# A nanobody against a bacterial SCP2 domain-containing protein

Our target is a bacterial SCP2 domain-containing protein: MRFLTAEWVDALDAALDAAHDVAEATRGIELVVQQEIHFAPEGDSAFHMSFQRGRVSARHGRHAEPDICFSQDYDTAVAIATGRLSAQTAFLQHRLRVQGDVVRLLEYQGALARVADVFAQLRENTEY

Our starting nanobody, numbered sequentially rather than by an antibody scheme: EVQLVESGGGLVQAGGSLRLSCVASGITRSSHLMAWYRQPPGNERDWVATIILDKLMYADSVKGRFTVSRDNAKNTLYLQMNSLEPEDTATYYCWDHDYDIWGQGTLVTVSS

Co-folded model of the target and the binder:
């Protein structure tokens, strides 16, 4: 399955739903995160993740009222998803733009690491 | 309108020190995250240091020599630069994440 396609987002959603460690790490989190990726092979791509006190879902497209929005180009998104670049380093280097409350992202670093582990699980079946 | 103005740049000999200031005007709330970047002549802009709440982060090339701090009462971000090297020659820019704005920059030249 190709990275950032509707099929890939559906697989991400299923993997997030099955991840016990994600559920445990996100029990205290209520948040909607929008992802905007530019210059993907088929054009711009978007998906959003919803954190509902231990339940995490992913949906293709744009949420009406996200709390935080990440914007990055495709190459940056691939580097993060494959573990070659941390999201924190990408942010500091201005390769990942964050709109919204960055203080909440700092507080949630441990939970975001558990979500990143799910991206790593999909890596073997993902075409970049 | 929110504006950032850097000052304190200049010419200094290697081994010397400078303190840069970045004054924010037109703000209604103190920002949570501010940072310093630098652009060496003919090169890309590089990250230098970030302050987020009470956390301080530094690029490896400046760690131990530079200190970022701020005075929220004065809406001012500082960069104390010690043990300056010719490689530190650059235009230094202040960035405010919350308003997504940059200052115009202040030039630092370190001579050997």
């Amino acid at each position: 399955m190709r990275f950032l396609t509707a099929e890939w987002v559906d697989a991400l959603d299923a993997a997030l739903d099955a991840a016990h460690d994600v559920a445990e790490a996100t029990r205290g989190i209520e948040l909607v995160v929008q992802q905007e990726i530019h210059f993907a092979p088929e054009g711009d791509s978007a998906f959003h993740m919803s954190f509902q006190r231990g339940r995490v879902s992913a949906r293709h497209g744009r949420h009406a009222e996200p709390d935080i929005c990440f914007s990055q180009d495709y190459d940056t998104a691939v580097a993060i998803a494959t573990g070659r670049l941390s999201a924190q380093t990408a942010f500091l280097q201005h390769r990942l733009r964050v709109q919204g409350d960055v203080v909440r992202l700092l507080e949630y670093q441990g939970a975001l690491a558990r979500v990143a582990d799910v991206f790593a699980q999909l890596r073997e079946n993902t075409e970049y | 309108e929110v504006q950032l103005v850097e000052s304190g740049g200049g010419l200094v000999q290697a081994g010397g020190s400078l303190r840069l200031s970045c004054v924010a005007s037109g703000i209604t709330r103190s920002s949570h995250l501010m940072a310093w970047y630098r652009q060496p002549p003919g090169n890309e802009r590089d990250w230098v240091a970030t302050i987020i709440l009470d956390k301080l982060m530094y690029a490896d090339s400046v760690k131990g020599r530079f200190t970022v701090s701020r005075d929220n009462a004065k809406n001012t971000l500082y960069l104390q630069m010690n043990s300056l090297e010719p490689e530190d020659t650059a235009t230094y820019y202040c960035w405010d994440h919350d308003y997504d704005i940059w200052g115009q920059g202040t030039l630092v030249t370190v001579s050997s």

Every structure and binding outcome here is a computer prediction, and none is measured in an experiment.

## The nonpolar contacts

Our first trial, p.Thr50Val + p.Trp95Arg + p.His97Trp, brings a loss in predicted affinity against the starting design. In the binder's CDR3, Trp95 lies against the target's Phe91 and His94, while His97 touches Phe91 and Val102 and hydrogen-bonds to the backbone of Val98. Thr50, in CDR2, only grazes the target's Leu92. The variant cannot be placed reliably, so we can only infer that charge at 95 or bulk at 97 disturbs the fit.

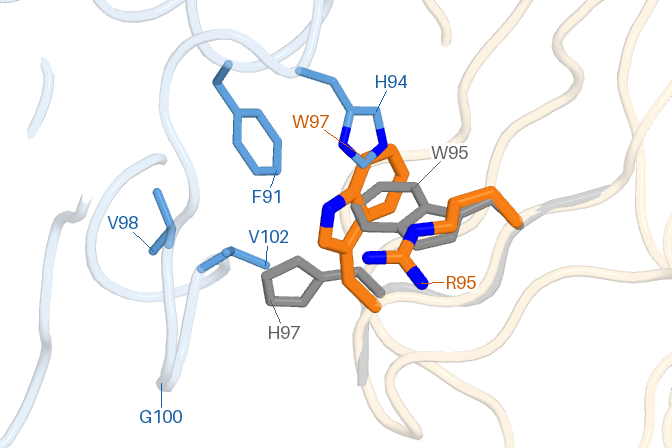
The binder's p.His97Trp and p.Trp95Arg, overlaid on the earlier pose near target Phe91, His94 and Val98, with old side chains gray, new ones orange and target residues blue. Dashes in these pictures mark polar contacts in a single prediction; the discussion ignores those that don't recur across predictions.

In the p.His32Asp + p.Ile52Leu + p.Leu53Lys variant, the binder's predicted hold is far weaker. His32 in CDR1 and Leu53 in CDR2 both rest on the target's helical Val103, and Ile52 meets Val102 and Leu106. Two new charges beside this greasy patch might be costly, but with three mutations and no dependable pose, we cannot assign blame.

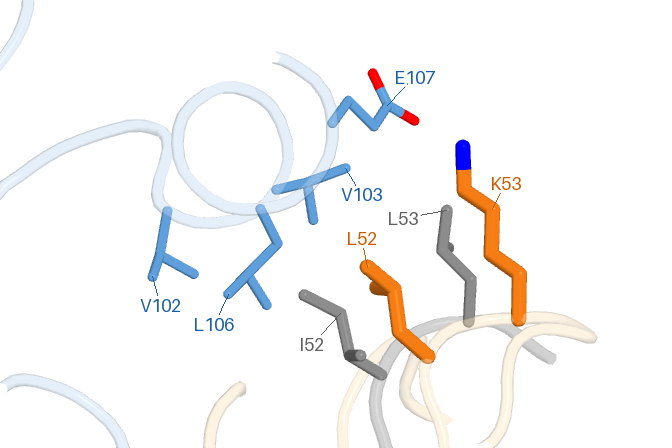
The binder's p.Ile52Leu and p.Leu53Lys beside target Val102, Val103 and Leu106.

The modelled interface for p.Ile52Val + p.His97Met + p.Asp100Leu is likely far worse than that of the starting design. Valine shortens the side chain facing the target's Leu106, methionine lacks histidine's polar ring, and leucine removes a negative charge near the target's Arg97. Any of these could matter, and no clear arrangement emerges.

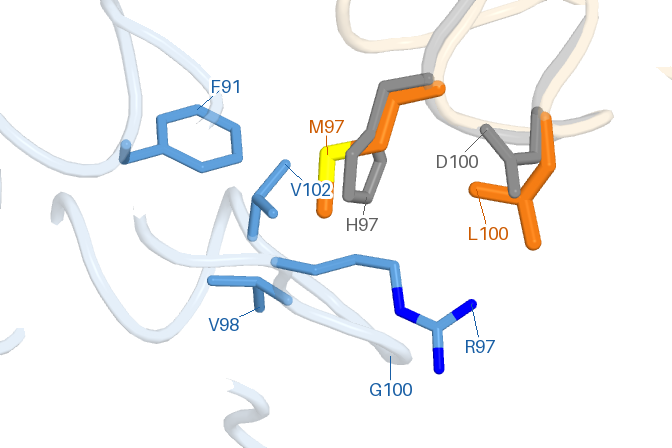
The binder's p.His97Met and p.Asp100Leu, overlaid on the earlier pose near target Phe91, Arg97 and Val98.

## CDR3 and the target's strand

Putting p.Leu53Gly + p.His97Asn in the binder strengthens predicted binding, and this becomes the best design so far. Gly53 gives up most of the contact with the target's Val103. Asn97 loses Val102 but keeps Phe91 and the bond to the Val98 backbone, and it adds two hydrogen bonds with the target's Arg97, one involving backbone. The binder's Asp100 also settles against that arginine in a salt bridge. A compact amide plausibly suits this strand, although the two mutations share the result.

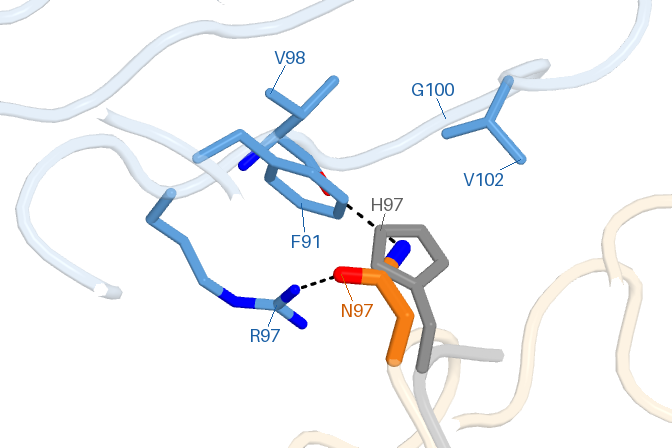
The binder's p.His97Asn beside target Phe91, Arg97 and Val98.

It seems that p.Leu33Ala + p.Asn97Leu, placed in the best design so far, is highly unfavorable to predicted binding. The binder's Leu33, in CDR1, covers the target's Phe91 and Val102, which alanine would struggle to reach. Leucine at 97 is about asparagine's size, but its side chain cannot hydrogen-bond. The pose is uncertain, and either loss could be responsible.

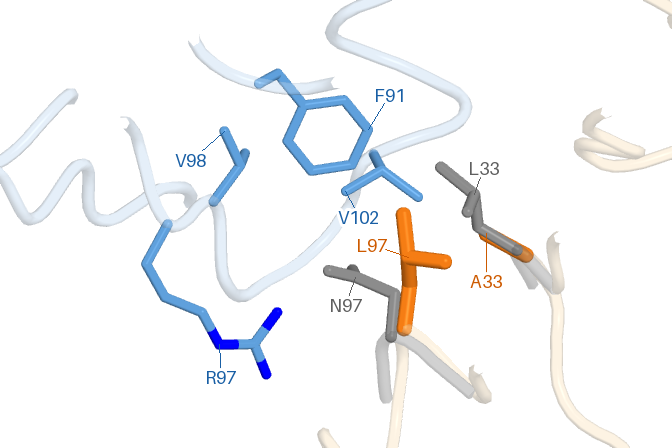
The binder's p.Asn97Leu and p.Leu33Ala, overlaid on the earlier pose near target Phe91, Arg97 and Val102.

The single mutation p.Asn97Phe brings a large loss in predicted affinity. An aromatic ring might look like a natural partner for the target's Phe91, yet no convincing complex forms in the model. The likely lesson is that extra nonpolar surface cannot replace the amide's bonds to the strand.

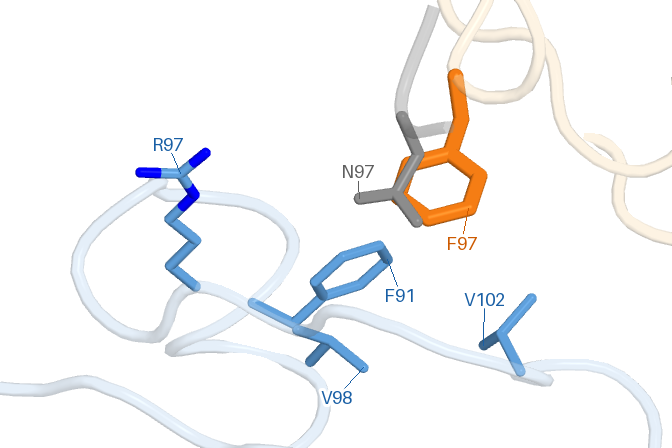
The binder's p.Asn97Phe beside target Phe91, Arg97 and Val98.

In the p.Thr50Pro + p.Asn97Gly variant, the predicted grip is much weaker. Glycine removes the bonding side chain at 97, while proline may distort the binder's backbone near the target's Leu92. Without a trustworthy pose, both remain conjectures.

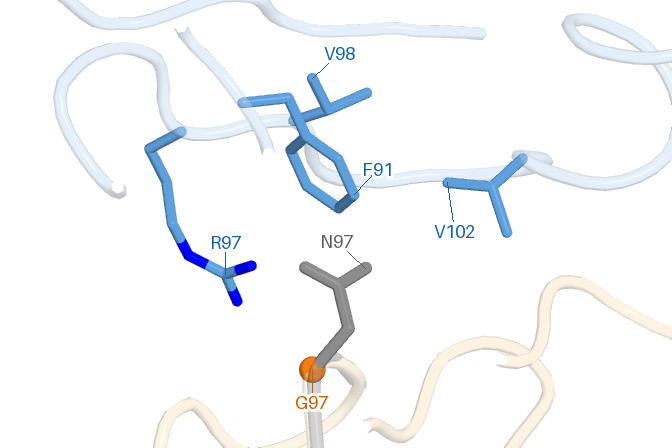
The binder's p.Asn97Gly, overlaid on the earlier pose near target Arg97 and Val98.

For p.Leu33Gln + p.Asn97Phe + p.Asp100Arg, the computed interface is likely far poorer than that of the best design so far. We know Phe97 is damaging alone, so this unresolved complex says little about the other two. In principle, Gln33 brings polarity to a nonpolar contact, and Arg100 replaces the salt bridge to the target's Arg97 with repulsion.

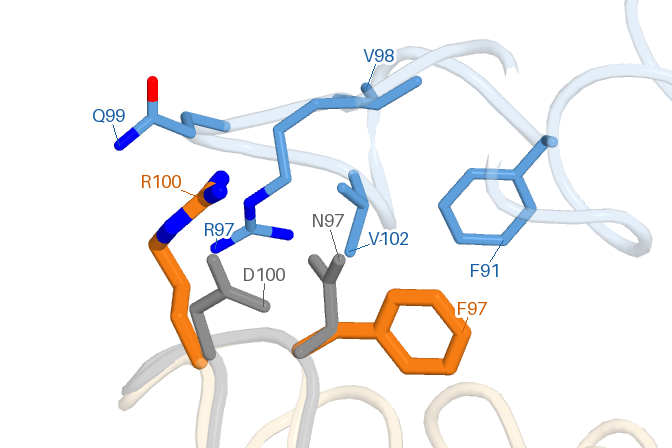
The binder's p.Asn97Phe and p.Asp100Arg, overlaid on the earlier pose near target Phe91 and Arg97.

Introducing p.Asp98Glu into the binder is predicted to strengthen binding, and we carry it forward. This CDR3 residue keeps its charge and grows by one carbon. It only brushes the target's Arg97 both before and after, so the contacts do not explain the gain.

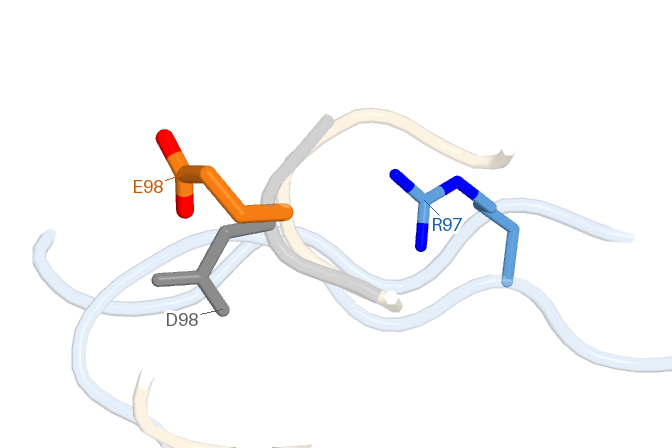
The binder's p.Asp98Glu beside target Arg97.

## The helical face and the aromatic contacts

It appears that p.His32Tyr + p.Ile52Trp + p.Gly53Lys favors predicted binding, and all three join the best design so far. Tyr32 keeps the contact with the target's Val103, and Lys53 restores packing there, presumably through its carbon chain. Where Ile52 reached only Val102 and Leu106, Trp52 also covers the target's Leu105 and Gln109 and hydrogen-bonds to the Val102 backbone. A broad ring with a hydrogen-bond donor seems suited to this helix, but no mutation is isolated. Notice that Lys53 also appeared in an earlier losing combination, so that loss was no verdict on lysine itself.

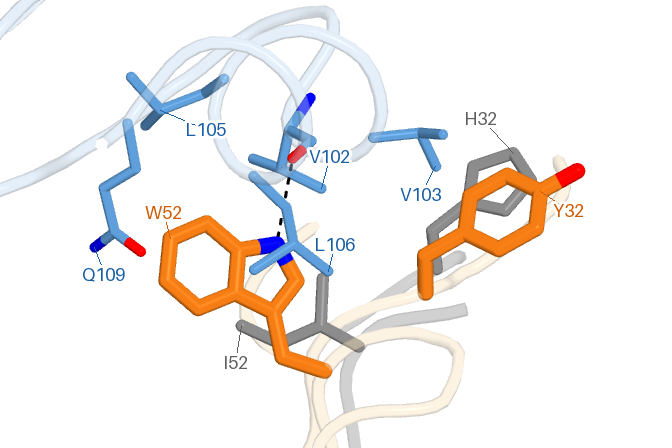
The binder's p.Ile52Trp and p.His32Tyr beside target Val102, Val103, Leu105, Leu106 and Gln109.

With p.Trp52Leu + p.Asn97His, predicted affinity falls steeply. Leucine has neither tryptophan's reach along the helix nor its ring donor. Histidine replaces an asparagine that by now has left the target's Phe91 but still bonds to Arg97 and Val98. Both sites change together, and the model finds no settled placement.

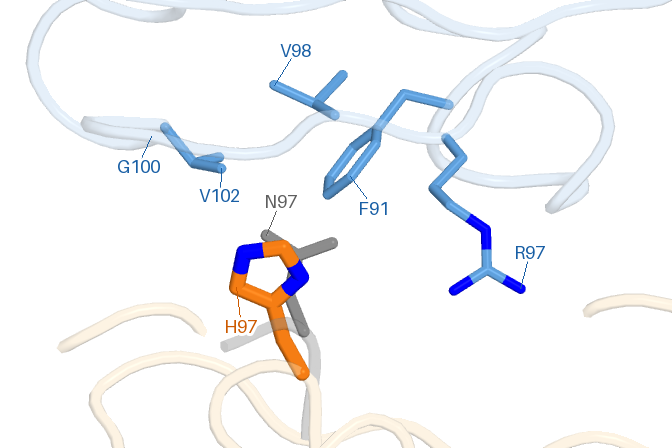
The binder's p.Asn97His beside target Phe91, Arg97 and Val98.

In the p.Trp95Val variant, the modelled hold on the target is far weaker. The binder's Trp95 spans the target's Phe91 and the loop residue His94. We have no reliable pose for valine, but a small branched side chain probably cannot cover both rings.

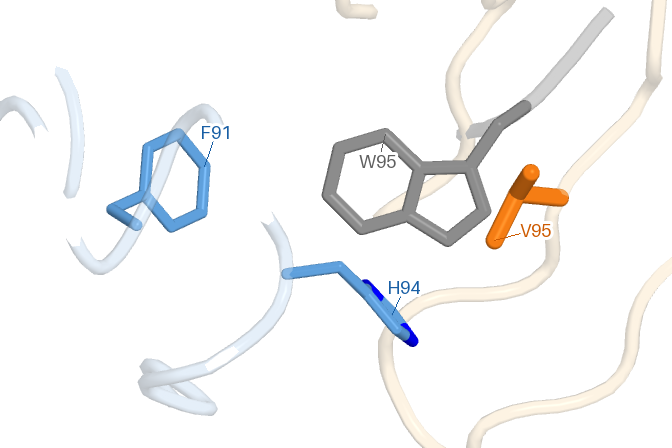
The binder's p.Trp95Val beside target Phe91 and His94.

The predicted interface for p.Tyr32Lys + p.Leu33Ile + p.Asn97Ser is likely much worse than that of the best design so far. Lysine takes the ring away from the target's Val103, and isoleucine changes the shape presented to Phe91 and Val102. Serine can hydrogen-bond but may be too short to reach the strand. The placement is too doubtful to separate these effects.

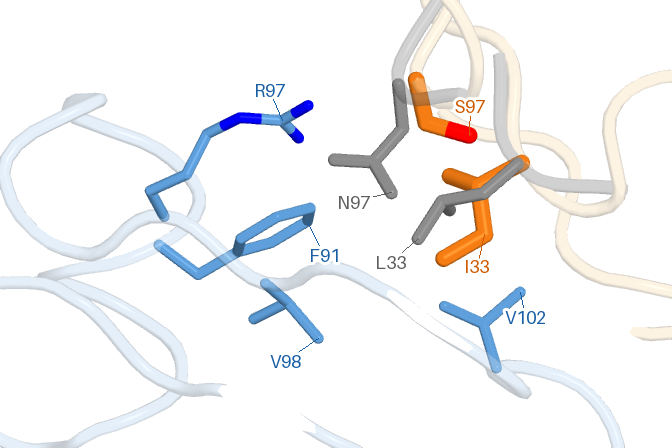
The binder's p.Asn97Ser and p.Leu33Ile, overlaid on the earlier pose near target Phe91, Arg97 and Val102.

Making p.Tyr32Phe + p.Trp95Tyr + p.Asn97Met in the binder greatly weakens predicted binding. The rings facing the target's Val103 and Phe91 stay aromatic, but methionine abandons the amide at 97. That is a plausible cause, although the model yields no firm pose and does not clear the other two mutations.

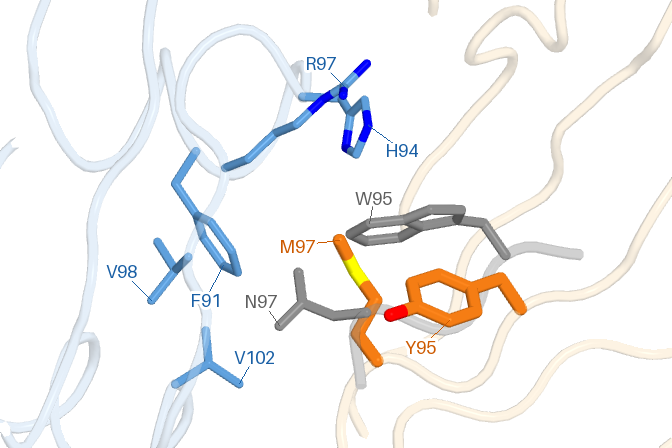
The binder's p.Asn97Met and p.Trp95Tyr beside target Phe91, His94, Arg97 and Val98.

## The CDR2 edge and the CDR3 loop

It seems that p.Lys55Arg is inconsequential for predicted binding, so Lys55 stays. In CDR2, both side chains lean on the target's Leu106, and arginine adds a hydrogen bond to Gln109. An extra bond need not bring a gain, perhaps because water serves these groups equally well.

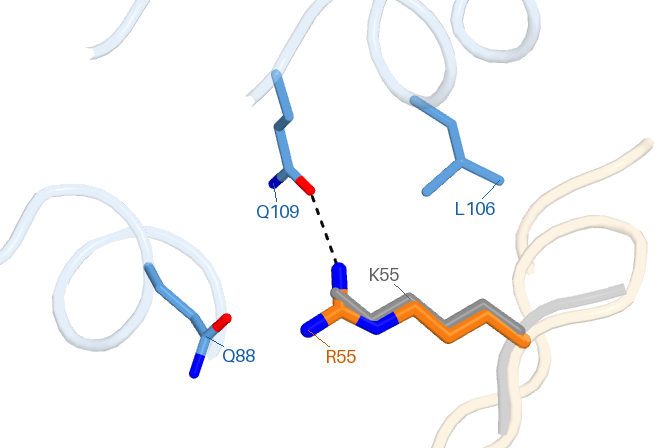
The binder's p.Lys55Arg beside target Gln88, Leu106 and Gln109.

On its own, p.Asn97His gives a large loss in predicted affinity. No credible pose remains, even with the binder's Trp52 intact, so this mutation could account for the earlier loss alongside Leu52. Histidine bonded to the target's Val98 in the starting design, but in this setting its ring apparently cannot stand in for the amide.

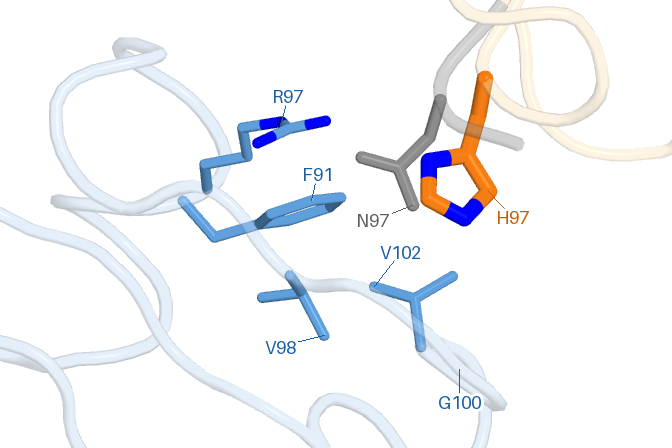
The binder's p.Asn97His beside target Arg97, Val98 and Val102.

In the p.Tyr32Asn + p.Leu33Thr + p.Glu98Pro variant, the expected hold is much weaker. Two smaller, polar residues replace those facing the target's Val103, Phe91 and Val102, and proline constrains the backbone next to the binder's Asn97. Lost packing or a distorted loop could explain the result, but the geometry is undetermined.

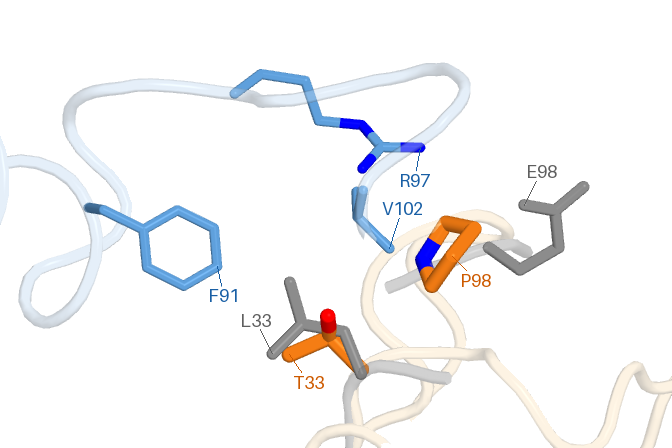
The binder's p.Leu33Thr and p.Glu98Pro, overlaid on the earlier pose near target Phe91, Arg97 and Val102.

The computed interface for p.Asn97Gln is likely far worse than that of the best design so far. Glutamine offers the same amide one carbon farther out, yet the binder no longer finds a well-defined position. We infer that bonding to the target's Arg97 and Val98 depends on length as well as chemistry.

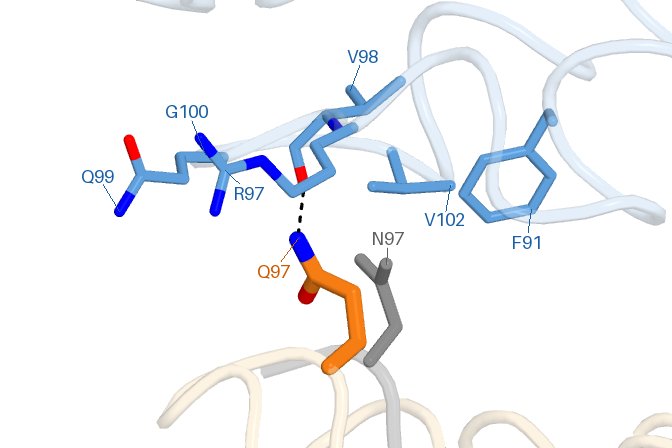
The binder's p.Asn97Gln beside target Arg97, Val98 and Gln99.

## What this target wants

The overall best design carries p.His32Tyr + p.Ile52Trp + p.Leu53Lys + p.His97Asn + p.Asp98Glu. It is predicted to bind far better than the starting design, and its interface is modelled with confidence.

Here is its sequence: EVQLVESGGGLVQAGGSLRLSCVASGITRSSYLMAWYRQPPGNERDWVATIWKDKLMYADSVKGRFTVSRDNAKNTLYLQMNSLEPEDTATYYCWDNEYDIWGQGTLVTVSS

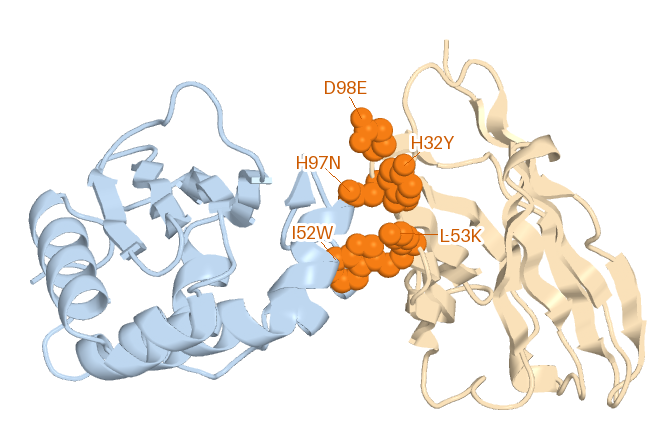
The whole final complex, with the target pale blue, the binder pale orange and side chains that differ from the start as orange spheres.

Along the target's strand, the predictions favor a short amide at binder position 97, bonding to Arg97 and Val98. Phenylalanine, histidine and glutamine each do much worse as single mutations. Nearby, the binder's Asp100 supplies a salt bridge, and glutamate is preferred to aspartate at 98 for reasons we cannot see.

Over the target's Phe91 and His94, the predictions favor the large ring of the binder's Trp95, with Leu33 covering Phe91 and Val102. The framework residues Tyr37, Trp47 and Trp102 surround the target's Leu92 and His94, and Met57 in CDR2 meets Gln88, though none of these four is varied.

On the helical face from Val102 to Gln109, the predictions favor the binder's Trp52, Tyr32 and Lys53 as a set, while lysine and arginine serve about equally at 55. They argue against shrinking Trp95 or replacing Asn97 and, less firmly, since those mutations come only in combinations, against small or polar residues at 33, proline at 50 or 98, and loss of the negative charge at 100.